Designing a minibinder for the trigger factor FKBP-type domain

The target is the FKBP-type PPIase domain of trigger factor from Nitratiruptor sp.

Target sequence: GDLVVIDFKGTLEDGSEIEGGSAQNFELRLGSGQFIPGFEEQVEGMKKGETKTIEVTFPEDYPNKELAGKKANFEVTLHTIKEKEKI

Starting binder: SMFREAILNALRRRLLRQGVSDREADRVVEEIRNDKKLFAVVFLMMARPDEKNMPENVRRLIRRVRAQQ

Structure prediction before any mutation:
């Protein structure tokens, strides 16, 4: 899949920031299937320069009990779409 | 903090299950604790605790730690 560069910032439904749930200039390979369900799928299709708030739900078995089973919003900004899968 | 440590402890256990030694796992976890971008990778990946494939950034870190022996 494509490699993209994004910023993201996660908050819980009550508006509190998720410690460690943010990054700037994060390189993400779309379609990897290695990250929280729904994250990659909602970033896929974003345009360069677009900011979008996506919603994910942490699985019940997530290793942090204060996050497990909870909904979170991630404000995502897509900076660049890097082309890597050229044949 | 308590949020980060639970995630790092889970990562440590996953590394051990995949054959990373105790010493190597401690070094990997410490590197990730001190690197916000690497922690963000782990933060997102630990939502798939049974996935055996690690992101490239984490795999590169493991190789680097092993080479420092």
């Amino acid at each position: 899949g494509d490699l993209v560069v994004i910023d993201f910032k996660g908050t819980l439904e009550d508006g509190s920031e998720i410690e460690g749930g943010s990054a700037q200039n994060f390189e993400l390979r779309l379609g990897s299937g290695q990250f929280i369900p729904g994250f990659e799928e909602q970033v896929e299709g974003m345009k360069k320069g677009e900011t979008k708030t996506i919603e994910v739900t942490f699985p019940e078995d997530y290793p942090n009990k204060e996050l497990a089973g909870k909904k979170a919003n991630f404000e995502v900004t897509l900076h660049t779409i890097k082309e890597k899968e050229k044949i | 903090s308590m949020f980060r440590e639970a995630i790092l402890n889970a990562l440590r256990r996953r590394l051990l299950r995949q054959g990373v030694s105790d010493r190597e796992a401690d070094r990997v976890v410490e590197e990730i604790r001190n690197d916000k971008k690497l922690f963000a990778v782990v933060f997102l990946m630990m939502a798939r605790p049974d996935e055996k494939n690690m992101p490239e950034n984490v795999r590169r870190l493991i190789r680097r730690v092993r080479a420092q022996q």

The structures here are computed, and every effect on binding is predicted from them rather than measured.

The first trial, Arg4His in binder helix 1, is about level by the score with the starting design, which remains the parent for further changes. Arginine rests against target Glu19, while histidine only grazes Glu19 and Gly20, suggesting that this contact contributes little.

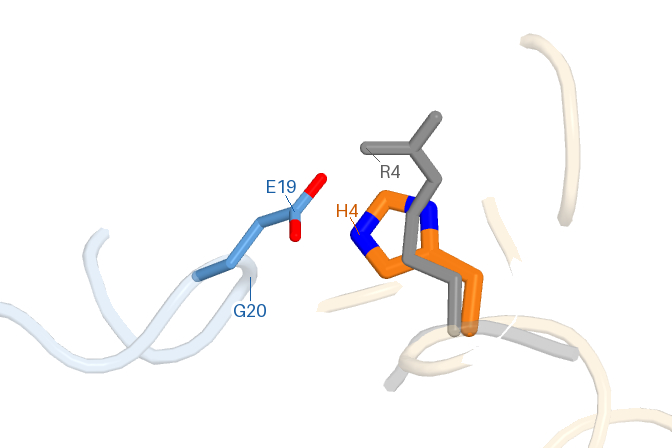
Arg4His, with the old side chain gray, the new one orange, and target Glu19 and Gly20 blue. The close-ups each come from a single predicted structure, whose polar contacts are dashed; only those that persist from model to model count as bonds in the text.

Combining Phe39Arg in helix 3, Asn53Gln in the following loop and Glu56Asp in helix 4 is inferior by the score. Binder position 39 loses its contact with target Gly20, position 53 loses its backbone hydrogen bond to target Gln34, and position 56 loses an already faint contact. Either of the first two losses could matter, but the trial cannot separate them.

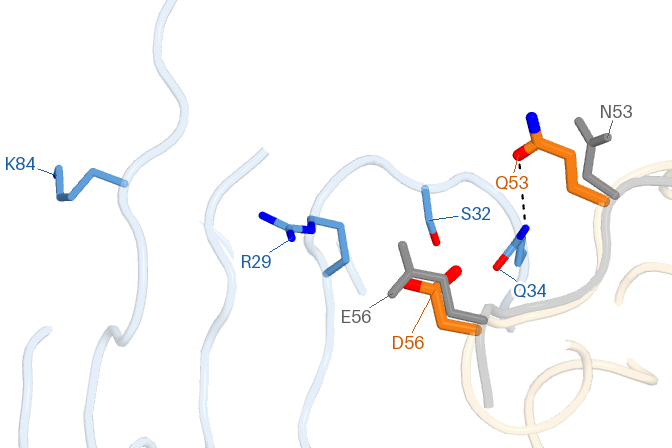
Asn53Gln and Glu56Asp, with target Arg29, Ser32, Gln34 and Lys84.

Glu51Asp, in the loop after helix 3, is superior by the score and becomes the parent. Both acids merely brush target Gln34, so local contacts do not explain the gain. It may be indirect, since binder Lys37 now hydrogen-bonds to the target backbone at Gln24 and Asn25.

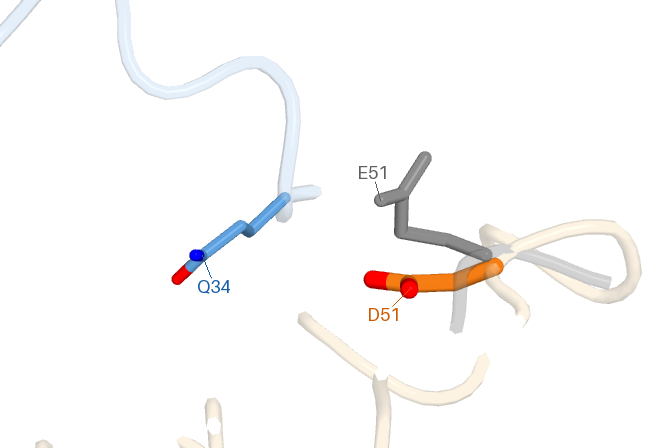
Glu51Asp beside target Gln34.

Lys36Glu in helix 3 leaves the score essentially unchanged. Either side chain only skims target Ser22, which probably explains why the charge reversal is tolerated.

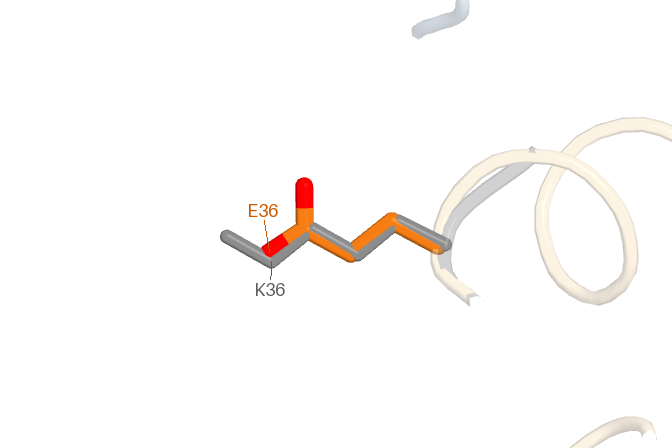
Lys36Glu, with no target residue close enough to draw.

Together, Asp51Asn in the loop and Met54Phe and Asn57Asp in helix 4 are far superior by the score, and all are carried forward. Neither Asn51 nor Phe54 steadily touches the target, and Asp57 keeps asparagine's hydrogen bond to target Gln34. Farther away, binder Ser1 gains a hydrogen bond to target Glu19, and binder Arg4 settles against the same residue. The binder may sit differently, but no single change can be credited.

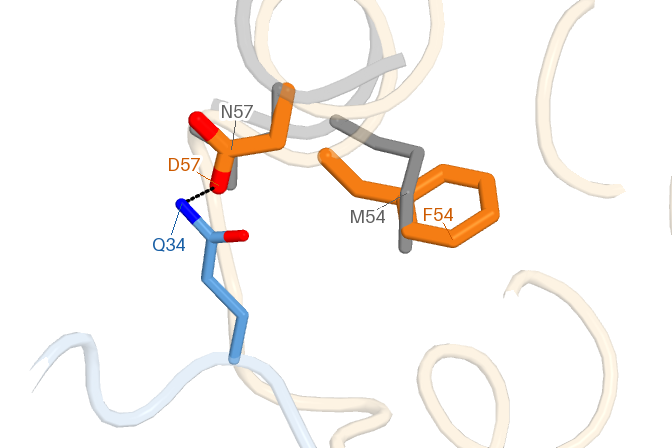
Asn57Asp and Met54Phe, with target Gln34.

With Arg60Glu in helix 4, the design roughly ties the parent and is not kept. Arginine's glancing contact with target Gln34 disappears, apparently at little cost.

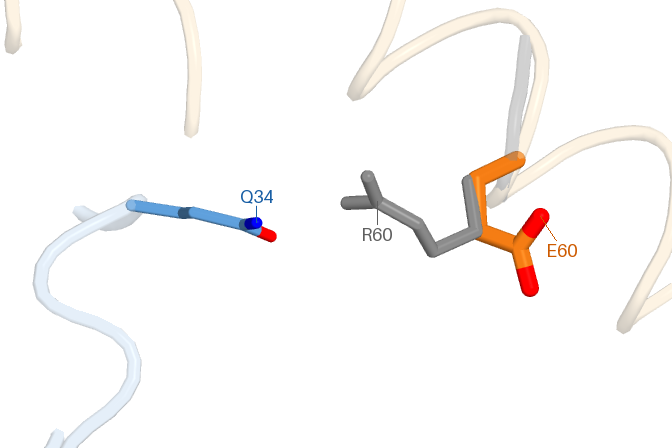
Arg60Glu, with target Gln34.

Met46Phe in helix 3 is far inferior by the score. Methionine lies against target Tyr62, and the ring reaches Pro63 as well, but binder Lys37 loses its hold on target Gln24 and Phe26. A rigid ring may displace the helix where a flexible chain fits.

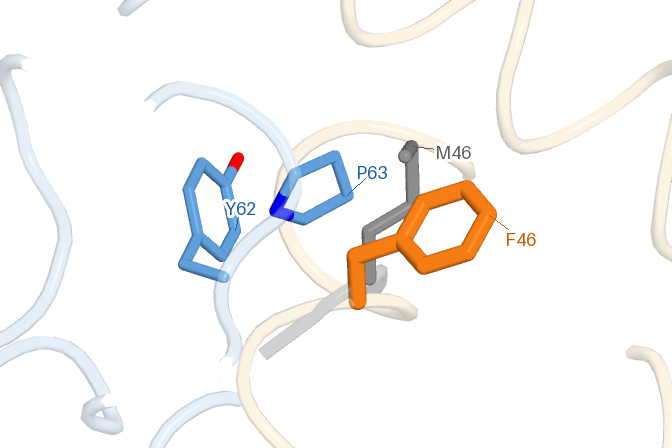
Met46Phe, with target Tyr62 and Pro63.

At the binder's N terminus, Ser1Tyr proves far inferior by the score. Serine hydrogen-bonds to target Glu19, whereas tyrosine hardly reaches it. Both carry a hydroxyl, but tyrosine presumably holds it too far from the backbone to make the same bond.

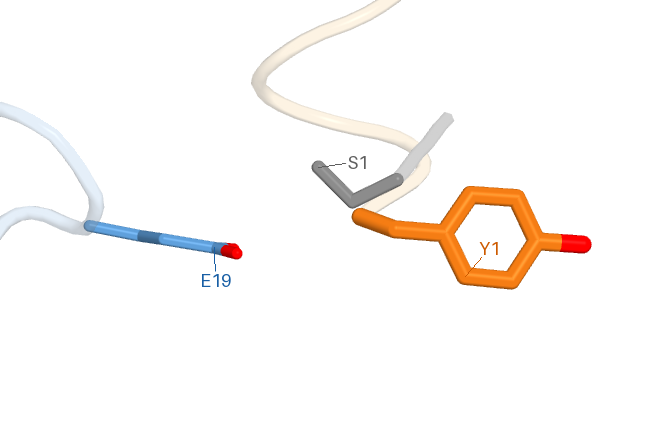
Ser1Tyr near target Glu19.

Pro49Arg, in the loop after helix 3, scores on a par with the parent, which stays. Proline contacts target Asp61, and arginine adds Pro59 and Pro63, though without forming a salt bridge. Meanwhile binder Arg48 loses its packing against target Phe35, possibly offsetting the gain.

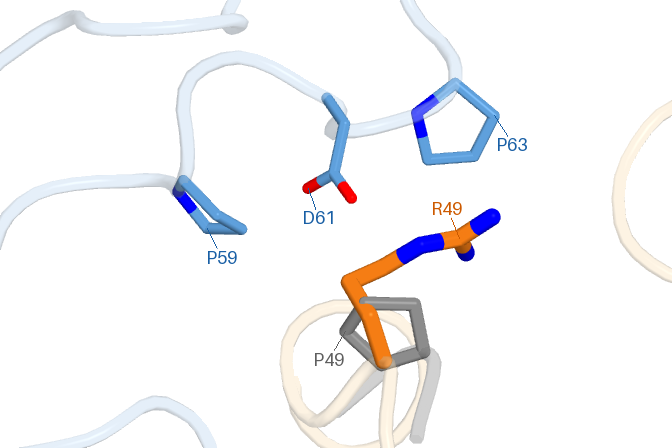
Pro49Arg, with target Pro59, Asp61 and Pro63.

Arg4Met in helix 1 makes no real difference to the score and is not adopted. Methionine leans on target Glu19 as arginine does. Taken with the histidine trial, this suggests that position 4 needs no positive charge despite the neighboring acid.

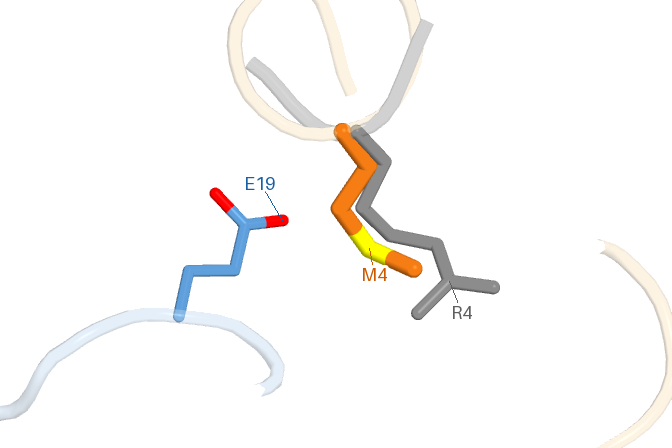
Arg4Met beside target Glu19.

Met45Tyr in helix 3 comes out far inferior by the score. Both side chains meet target Phe35, but with tyrosine, binder Lys37 lets go of target Gln24 and Phe26, and binder Ala40 leaves target Phe8. The bulkier residue may lever the start of the helix out of place.

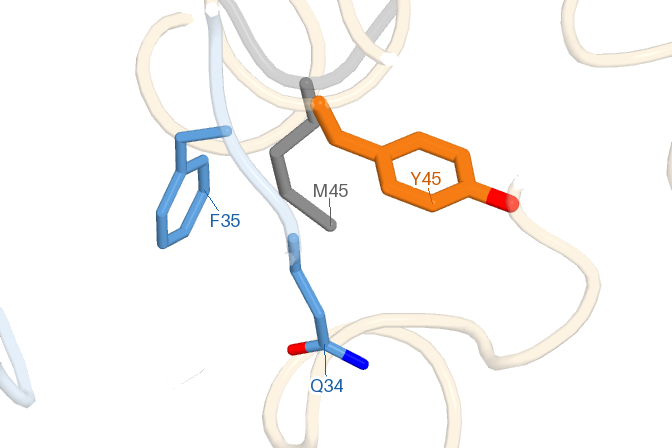
Met45Tyr, with target Gln34 and Phe35.

The next trial joins N-terminal Ser1Gln, Ile7Leu in helix 1 and Asp57Arg in helix 4, and is far inferior by the score. Position 1 loses its hydrogen bond to target Glu19, position 57 loses its bond to target Gln34, and position 7 shifts from target Asn64 to Tyr62 and Pro63. The lost bonds are plausible causes, though neither is isolated here.

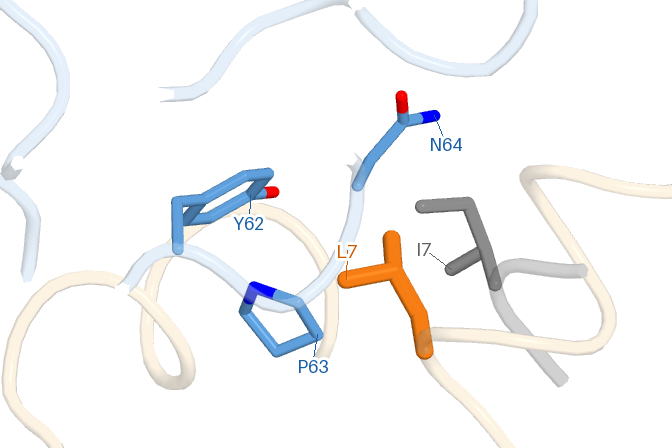
Ile7Leu, with target Tyr62, Pro63 and Asn64.

Leu44Val in helix 3 is, by the score, far inferior to the parent. Leucine reaches into a hydrophobic pocket of target Phe8, Ile36, Phe39 and Phe74. Valine keeps the backbone-to-backbone hydrogen bond with target Ile36, but its packing is limited to target Phe35 and Phe74. One carbon shorter, it probably leaves the pocket underfilled.

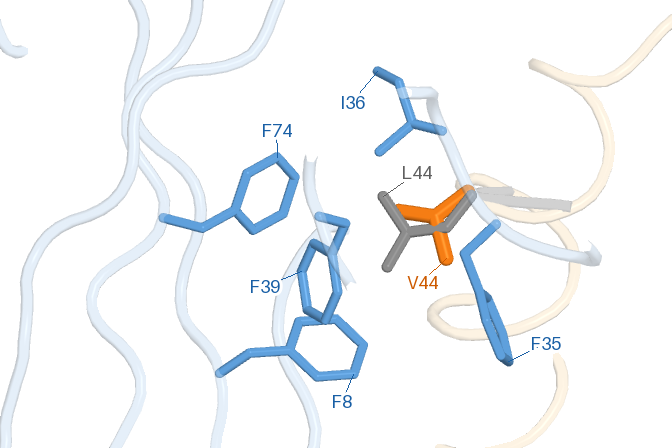
Leu44Val among target Phe8, Phe35, Ile36, Phe39 and Phe74.

Arg4Leu, Met45Arg and Asp57Glu, in helices 1, 3 and 4, are together far inferior by the score. The parent's residues contact target Glu19, Phe35 and Gln34, respectively, but the variant cannot be placed reliably on the target. Putting a charge against target Phe35 is a reasonable suspect, though there are no dependable new contacts to confirm it.

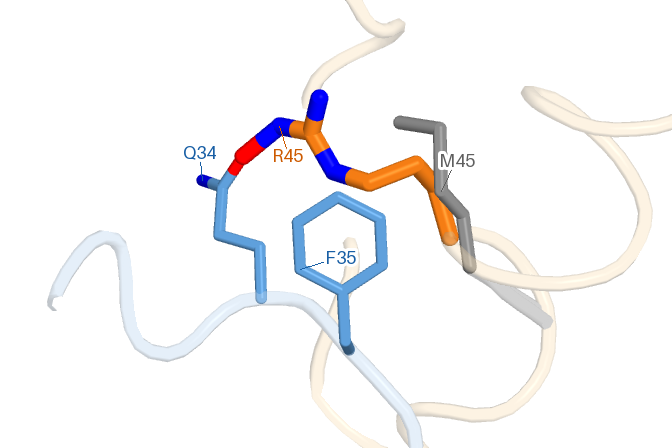
Met45Arg, with target Gln34 and Phe35.

Phe43Met in helix 3 is superior by the score and gives the new parent. The ring touches target Ile18, Gly21, Phe58, Tyr62 and Leu67, whereas methionine lies against Gly20 and Leu67 and keeps the hydrogen bond from its own backbone to Tyr62. Binder Lys37 and Ala40 gain contacts with target Ala23 and Gly21, respectively. The flexible chain touches less, but it may let the helix seat more comfortably.

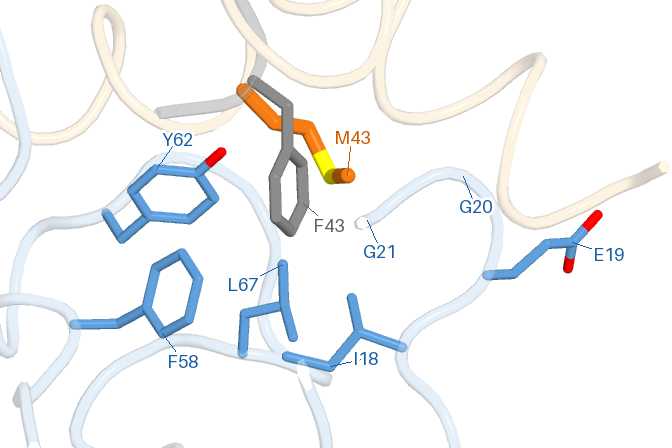
Phe43Met, with target Ile18, Glu19, Gly20, Gly21, Phe58, Tyr62 and Leu67.

In binder helix 3, Phe39His is far inferior by the score. Histidine keeps the contact with target Gly20 and adds a hydrogen bond to its backbone, but binder Phe3 loses target Glu19 and Leu67. The new bond may not repay those losses or the cost of stripping water from a polar ring.

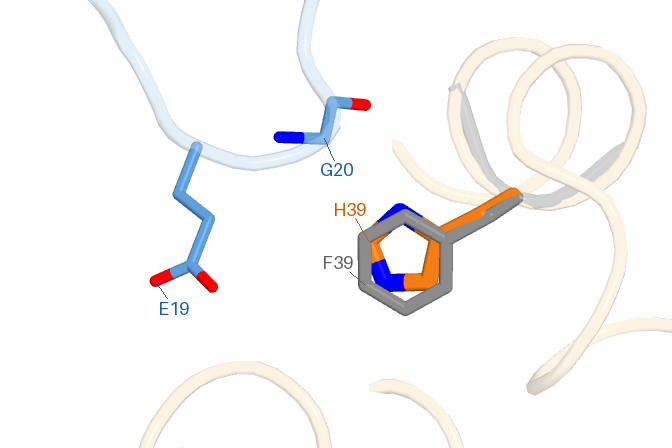
Binder Phe39His, with target Glu19 and Gly20.

Phe3Tyr in helix 1 gives a design far inferior by the score. Tyrosine retains the contacts with target Glu19, Asn64 and Leu67, adds Glu66, and forms hydrogen bonds with Asn64 and the Glu19 backbone. These local gains do not explain the result. The cost may lie at binder Lys37, which loses target Ala23 and Gln24.

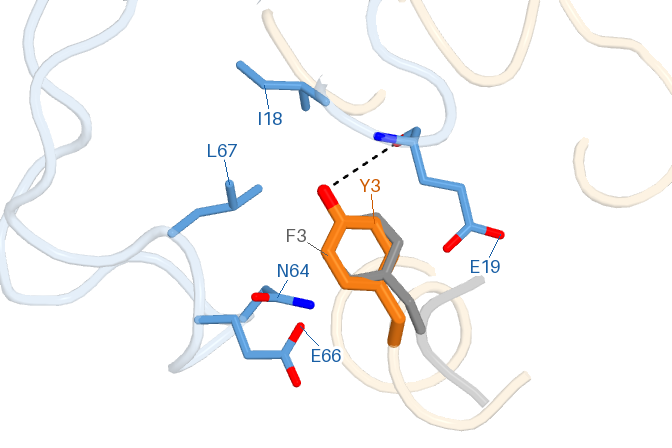
Phe3Tyr, with target Ile18, Glu19, Asn64, Glu66 and Leu67.

Phe3Val in helix 1, with Leu44Phe and Ala47Gly in helix 3, is far inferior by the score. Valine largely gives up the ring's contacts, and glycine only brushes target Ile36, Pro59 and Tyr62, where alanine's methyl group nestles. Binder Phe44 keeps leucine's contacts and adds target Phe35. Lost packing, a crowded pocket or a helix loosened by glycine could each contribute.

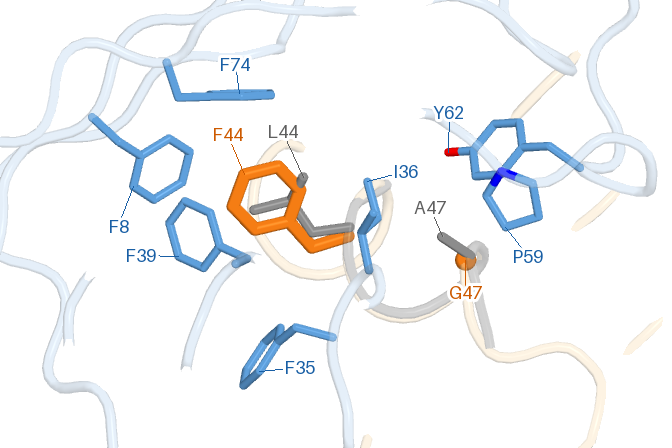
Leu44Phe and Ala47Gly, with target Phe8, Phe35, Ile36, Phe39, Pro59, Tyr62 and Phe74.

The best design carries Phe43Met, Glu51Asn (by way of aspartate), Met54Phe and Asn57Asp. It is far superior to the start by the score, and its interface is predicted with confidence.

Final binder: SMFREAILNALRRRLLRQGVSDREADRVVEEIRNDKKLFAVVMLMMARPDNKNFPEDVRRLIRRVRAQQ

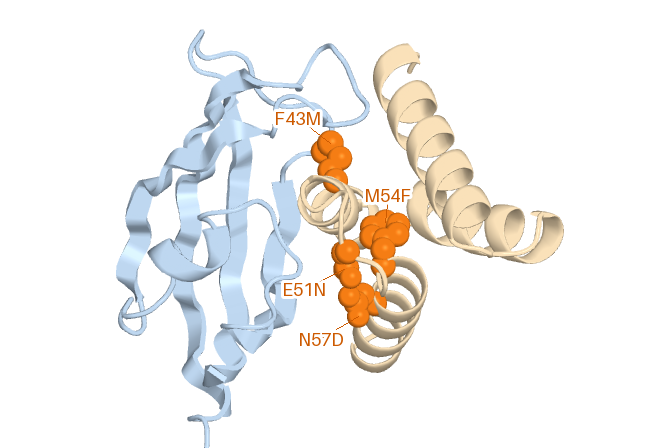
The final complex, with the target pale blue, the binder pale orange and the side chains that differ from the start as orange spheres.

The predictions favor a binder that lays helix 3 against the target's aromatic surface with nonpolar side chains of the right size. On the binder, that means leucine at 44 to fill the pocket, flexible methionines rather than rings at 43, 45 and 46, phenylalanine at 39 and probably alanine at 47. Phe3 extends this surface from helix 1.

Around that core, the favored design hydrogen-bonds through Ser1 to target Glu19, through Asp57 to target Gln34, and through Lys37 and Arg48 to the target backbone. The binder's own backbone at 43 and 44 bonds to target Tyr62 and Ile36. Binder Asn51, Phe54 and Asp57 are favored as a set, while positions 4, 36, 49 and 60 tolerate the single changes tried. The predictions argue against shortening Leu44, enlarging Ser1, or making the binder's rings at 3 and 39 more polar, even when doing so adds a hydrogen bond.